Tuning a minibinder against a hemagglutinin/amebocyte aggregation factor-like protein

The starting design is a 92-residue minibinder with five helices, set against a hemagglutinin/amebocyte aggregation factor-like protein from Spirurina, possibly a single domain of it.

Target: MILINERIYWLATFNWILIGVFAICPLSKQIPPPICAFLFDNYECSGSFYMVKENIEEWNIDEIWNNRVTMAILRPDCYLDLYDGSNLTDSHRYLGGDISEGNVYDLSWYSFANRTTSYYCQCSP

Starting design: QMKNDLYDSFSPEEQERFREGRGEYREENKGLSADELADVFGLNDEEKDVFKKLFEDPSGRNVSPEELKEFESSAGQKMAFRFGLYPDLEQQ

This is the structural model for those sequences.
């Protein structure tokens, strides 16, 4: 009778913790009002997050977040319009209306990663 | 020449509604307060203090870099884990 399995088990669980820290995106249907979306400054929902409140305009996102948004997770009843310029100007990407599970948007798929300077969120009543 | 703008792909009615922006707010929205959201996410008192600042100013400019780093390492996992479950507005 040997306790090596307990040591191996702890090493395995430690490795699982390290591997899993950056691999889980939240399910969009679990996002509660008044949150419209979570924005992230790295892929796979890792890095810092930014809480977008529903029914609000942001005309000039703070320098800390300017041109850093790479992913968005959108509550299903909300629409988010991301703009390259300040004051809701220049190229933009309108997110929403896609009822795929998760409502997870990798902005590189839209050639819009690291380009957001302003945004507008609107949620359905 | 092709515009890659998702906005242009929506119907004229959807574009008009979004562009107006009025009357589309959720008047009956009873969204959670920052305190209630923090409770949903299972945050402790120190994490809740930082969370409320981030809820009020999502850029995080009102949170010191050290506070933000500690918050993200401890509360980020709690928030990510909680999102993997059905919402229950009461804490366990």
């Amino acid at each position: 009778m040997i306790l090596i399995n307990e040591r191996i088990y702890w090493l395995a669980t430690f490795n699982w913790i390290l591997i899993g820290v950056f691999a889980i995106c939240p399910l969009s249907k679990q996002i509660p009002p008044p949150i419209c979306a979570f924005l992230f400054d790295n892929y796979e929902c890792s890095g810092s997050f930014y809480m977008v409140k529903e029914n609000i305009e942001e005309w000039n996102i703070d320098e800390i977040w300017n041109n850093r948004v790479t992913m968005a997770i959108l509550r299903p009843d909300c629409y988010l319009d991301l703009y390259d310029g300040s004051n809701l100007t220049d190229s933009h990407r309108y997110l929403g209306g896609d009822i795929s599970e998760g409502n997870v948007y990798d902005l590189s798929w839209y050639s819009f990663a690291n380009r957001t300077t302003s945004y507008y969120c609107q949620c359905s009543p | 020449q092709m515009k890659n703008d998702l906005y242009d792909s929506f119907s004229p009615e959807e574009q008009e509604r979004f562009r107006e922006g009025r009357g589309e707010y959720r008047e009956e929205n009873k969204g959670l307060s920052a305190d209630e959201l923090a409770d949903v996410f299972g945050l402790n008192d120190e994490e809740k203090d930082v969370f409320k600042k981030l809820f009020e100013d999502p850029s995080g400019r009102n949170v010191s870099p050290e506070e933000l780093k500690e918050f993200e390492s401890s509360a980020g996992q709690k928030m990510a884990f909680r999102f993997g479950l059905y919402p229950d507005l009461e804490q366990q």

Binder L32, L37 and F41 lie along the target's proline-rich loop, P32 to I35. Binder F51 and F55 meet target M51, while binder F71, M79 and F83 cover the aromatic patch around target F38 and F49. Binder R61 forms a salt bridge with target D62.

All structures and binding outcomes here are predicted, not measured. Each mutant is compared with the reference, the best design so far, and every replacement is in the binder.

1. Q: Binder Y25 rests on target N55, and binder E56 grazes target K53. What do Y25→F and E56→R do together? A: The mutant ranks far worse, with no reliable placement on the target. Arginine may repel target K53, though the replacements are not tested separately.

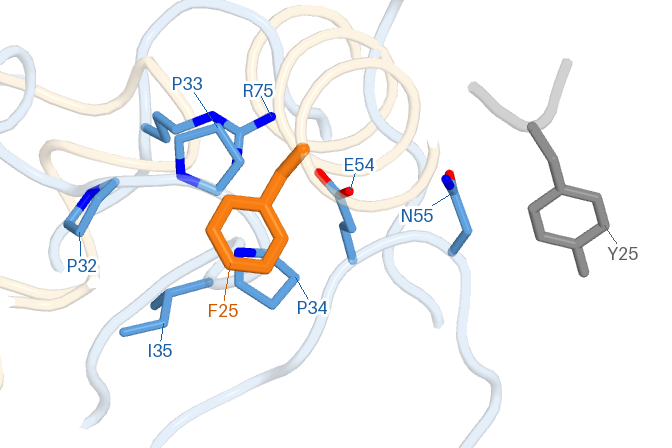
Y25→F overlaid on the reference pose near target E54 and N55, with the old side chain gray, the new one orange and target residues blue. In every panel, a dashed line is a polar contact in that particular model; some don't hold up in repeat predictions, and the text doesn't count them.

2. Q: Binder L6 brushes target Y94, and binder N29 skims target P34 and E54. How does L6→M with N29→K fare? A: The ranking holds about level. Methionine reaches target Y120, C121 and Q122, lysine finds no lasting partner, and the shifted binder loses the contact between its F55 and target M51. Gains and losses may cancel.

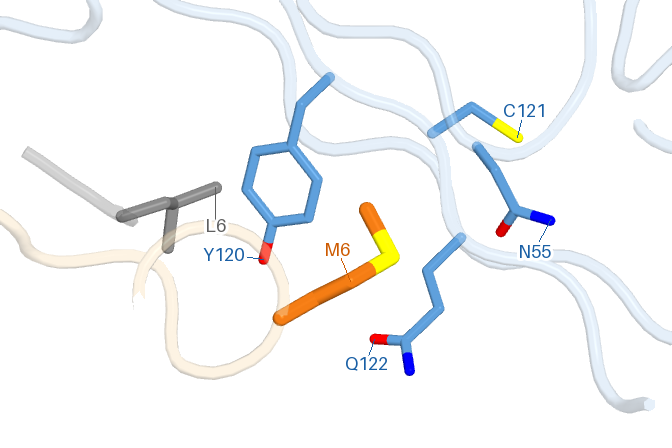
L6→M near target Y120, C121 and Q122, with the old binder overlaid on the new pose.

3. Q: Binder M2, in helix 1, has no regular partner. What follows from M2→F? A: The modelled interaction stays much the same. The ring meets target Q122, and binder R22 and Y25 gain contacts as the pose moves. Losing the backbone hydrogen bond from binder L32 to target P33 may offset this.

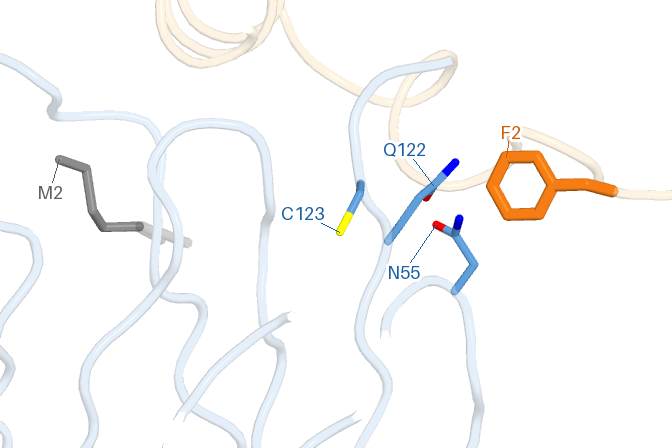
M2→F near target Q122, with the old binder overlaid on the new pose.

4. Q: Binder loop residue G31 lightly touches target P33 and P34. What about G31→D? A: It ranks about even with the reference. The aspartate lies near the like charge of target E54, a cost perhaps balanced by new contacts from binder F18 and R22.

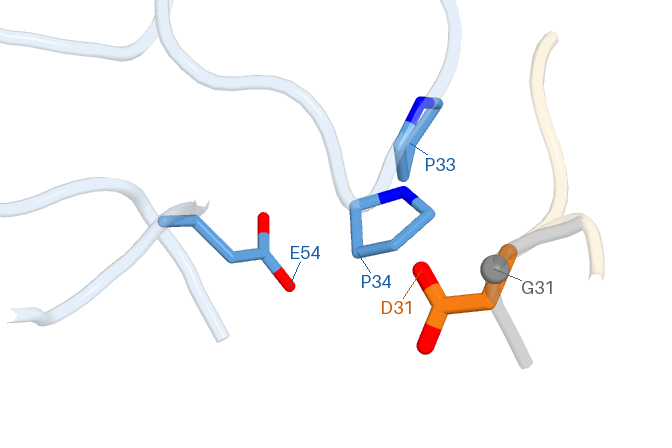
G31→D beside target P33, P34 and E54.

5. Q: Binder A80, in helix 5, makes no consistent contact. Does A80→M matter? A: The ranking hardly moves. Methionine reaches target F38, F40 and F49, but the pose shifts and binder F55, R61 and F71 each lose some packing, which may cancel the benefit.

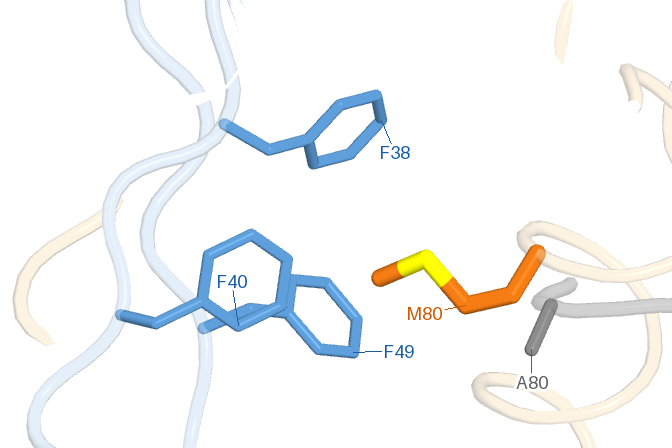
A80→M beside target F38, F40 and F49.

6. Q: Binder Y7, in helix 1, leans on target Y94. What happens when Y7→F removes its hydroxyl? A: The modelled interaction is essentially unchanged. The ring moves to target Y120, suggesting that either aromatic partner will serve.

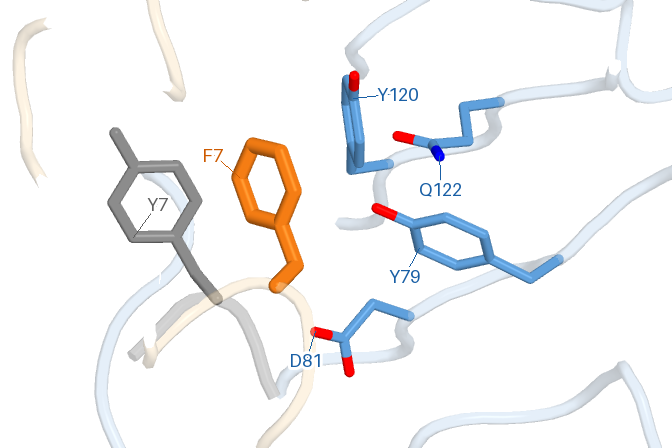
Y7→F near target Y120, with the old binder overlaid on the new pose.

7. Q: Binder Y25 meets target N55 from helix 2. How does Y25→K compare? A: It ranks about the same. Lysine still lies against target N55, so the ring seems dispensable. This hints that E56→R was the trouble in the first mutant.

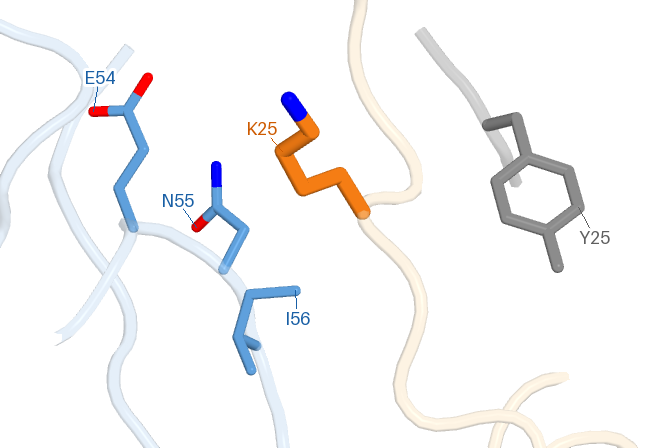
Y25→K near target N55, with the old binder overlaid on the new pose.

8. Q: Binder L32 shares a backbone hydrogen bond with target P33, and binder F83 sits against target Q30 and F38. What comes of L32→Y with F83→I? A: The modelled interaction gets far stronger, and this mutant becomes the reference. Tyrosine keeps the hydrogen bond and adds packing against target P32 and P33, as aromatic rings often do with prolines. Isoleucine contacts target P26, I31 and F38, and its backbone hydrogen-bonds to target S28, so a smaller, branched shape may fit better. Either replacement, or both, could be responsible.

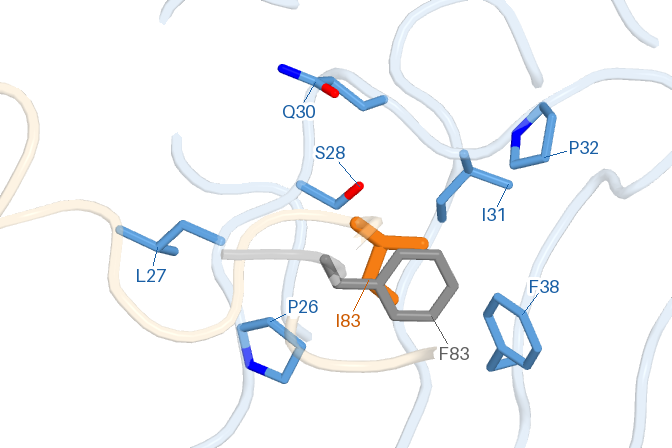
F83→I among target P26, S28, I31 and F38.

9. Q: Binder V40, in helix 3, just reaches target P32, while binder L89 has no stable contact. What do V40→L and L89→M bring? A: There is little change in rank. Leucine settles against target P32 and methionine stays unengaged, so extra packing on this already covered proline seems to add little.

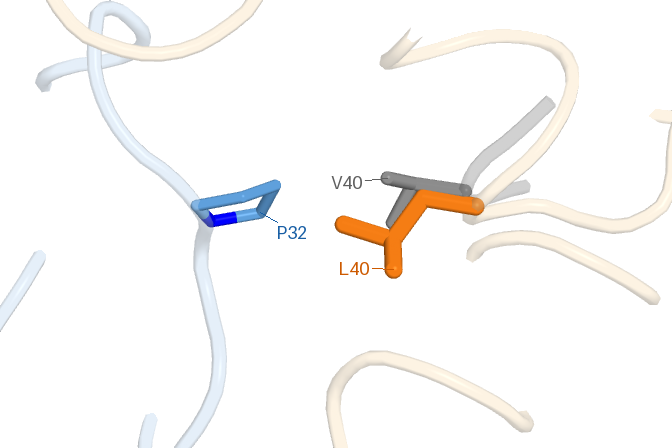
V40→L beside target P32.

10. Q: Binder F55, in helix 4, presses on target P34, M51 and K53, with a backbone hydrogen bond to that lysine. What does F55→T do? A: It ranks far worse, and no dependable pose emerges. Threonine is probably too short and polar to span the target's loop and strand.

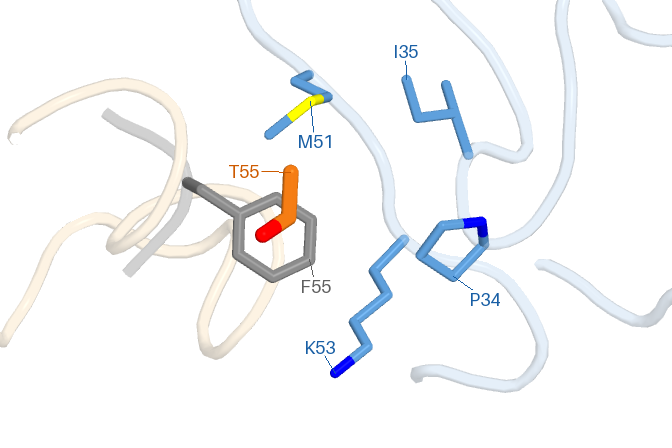
F55→T beside target P34, M51 and K53.

11. Q: Binder N4 lacks a regular partner, and binder F55 spans target P34, M51 and K53. How about N4→H with F55→K? A: This mutant ranks far below the reference, and its placement is uncertain. Lysine lacks a flat hydrophobic face and may repel target K53. Given the threonine result, losing the ring is the likelier cause, though N4→H is not tested alone.

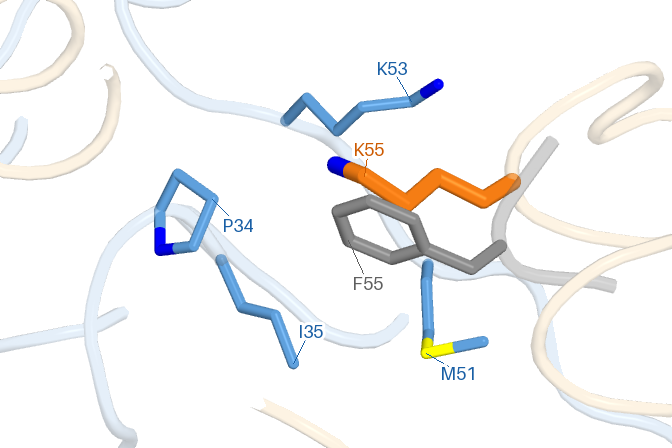
F55→K overlaid on the reference pose near target P34, M51 and K53.

12. Q: In the current reference, binder A80 grazes target P26. What does A80→M do in this setting? A: It ranks better and joins Y32 and I83 in the new reference. Methionine lies on target F38 and F40, and binder R61 regains packing with target D62, although binder S59 loses a hydrogen bond to target W65. The flexible, sulfur-bearing chain suits aromatic rings, and it may help now because it avoids the packing losses of mutant 5.

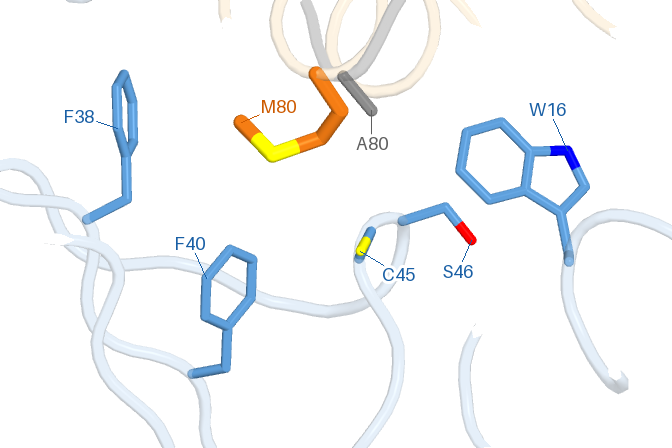
A80→M beside target F38 and F40.

13. Q: Binder R61 pairs with target D62, while binder Q77, in helix 5, has no lasting contact. What is the effect of R61→K with Q77→W? A: The ranking is far worse, with no trustworthy pose. Lysine keeps the charge but may miss arginine's hydrogen-bonding geometry, or tryptophan may crowd the interface. The two cannot be told apart here.

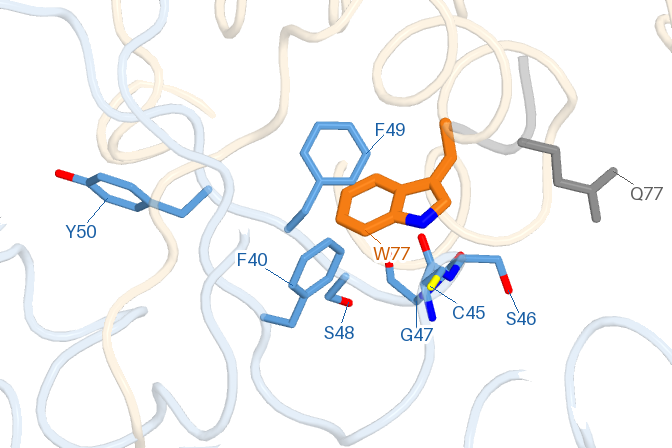
Q77→W overlaid on the reference pose near target F40, S48 and F49.

14. Q: Binder F51, in helix 4, rests against target M51. Where does F51→I land? A: Far behind the reference, and without a settled pose. Isoleucine is also hydrophobic, so the ring's reach or flat shape probably matters.

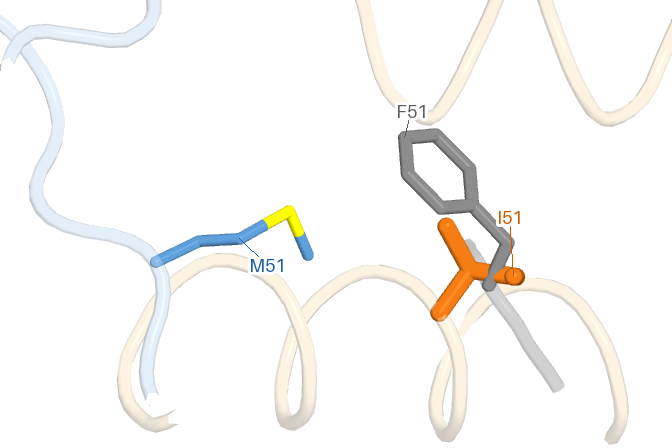
F51→I overlaid on the reference pose beside target M51.

15. Q: Binder E27 makes no persistent contact, and binder G76, in helix 5, brushes target F49. What do E27→A and G76→K yield? A: The modelled interaction is about as strong as before. Alanine stays unengaged, while lysine lies across target F40 and F49 and hydrogen-bonds to the backbone of target C45 and G47. The cost of partly burying a charge may offset these contacts.

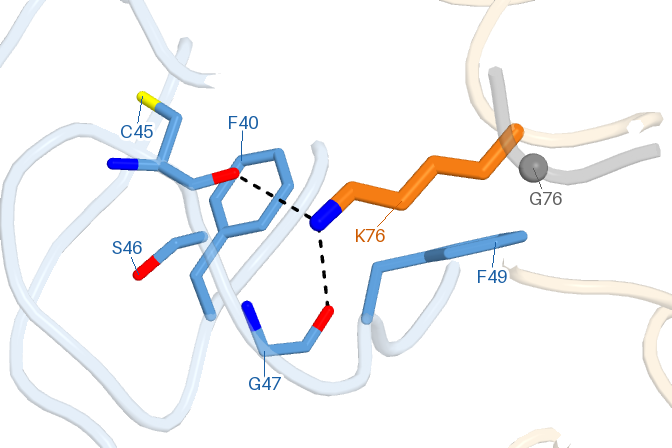
G76→K among target F40, C45, G47 and F49.

16. Q: Binder I83 now touches target Q30, I31 and F38. What happens on reverting it with I83→F? A: The modelled interaction gets weaker. The ring contacts target Q30 and P32 but leaves target I31 and F38. Isoleucine therefore contributes in its own right, probably by fitting that hydrophobic spot more closely.

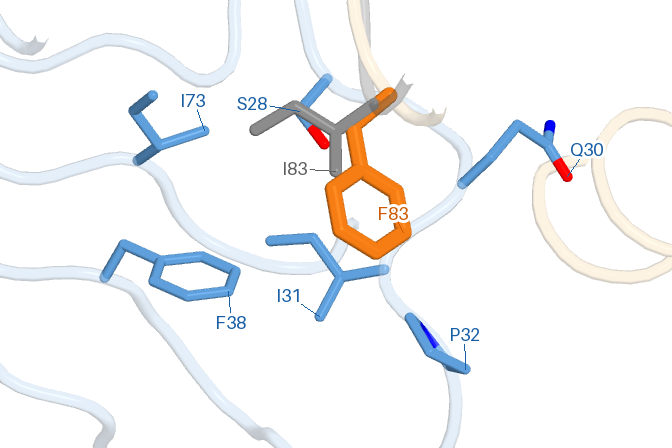
I83→F among target Q30, I31, P32 and F38.

17. Q: Binder loop residue K30 skims target P33. How does K30→F turn out? A: It ranks far worse. In a shifted pose, the ring meets target P26 and F49, and binder R61 loses its packing with target D62. The added hydrophobic group may draw the binder into a less favorable arrangement.

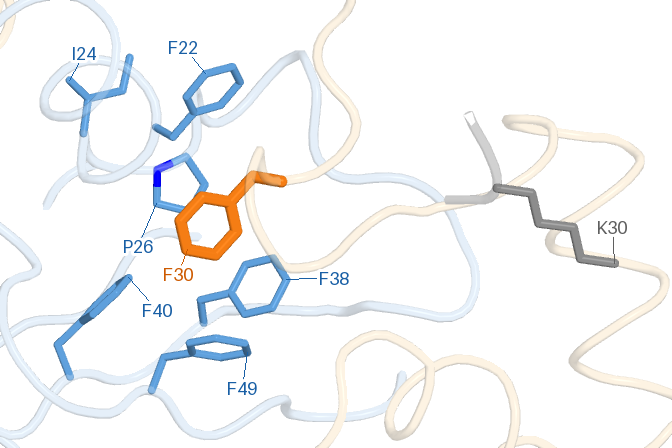
K30→F near target P26 and F49, with the old binder overlaid on the new pose.

The best design is mutant 12, which carries L32→Y, A80→M and F83→I. It ranks far better than the start, and its interface is predicted with confidence.

Final design: QMKNDLYDSFSPEEQERFREGRGEYREENKGYSADELADVFGLNDEEKDVFKKLFEDPSGRNVSPEELKEFESSAGQKMMFRIGLYPDLEQQ

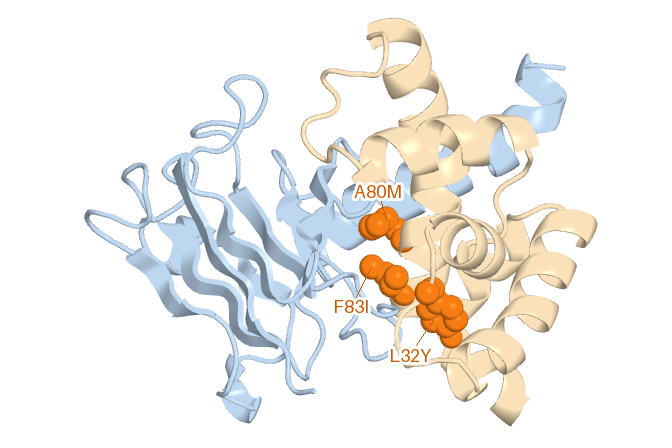
The final complex, with the target pale blue, the binder pale orange and side chains that differ from the start as orange spheres.

For this target, the predictions favor well-fitted hydrophobic side chains in three areas. Binder Y32, L37, V40 and F41 cover the proline-rich loop. Aromatic rings at binder positions 51 and 55 sit against target M51, P34 and K53. Binder F71, M79, a flexible M80 and a branched I83 cover target I31, F38, F40 and F49. Around this core, the best model keeps binder R61 paired with target D62, and binder E56 beside target K53.

The predictions disfavor giving up the ring at binder position 51 or 55, and placing phenylalanine at 30 or 83. They also caution against E56→R, R61→K and Q77→W, although each appears only alongside another replacement. Extra contacts alone bring little predicted gain, especially when they displace existing ones.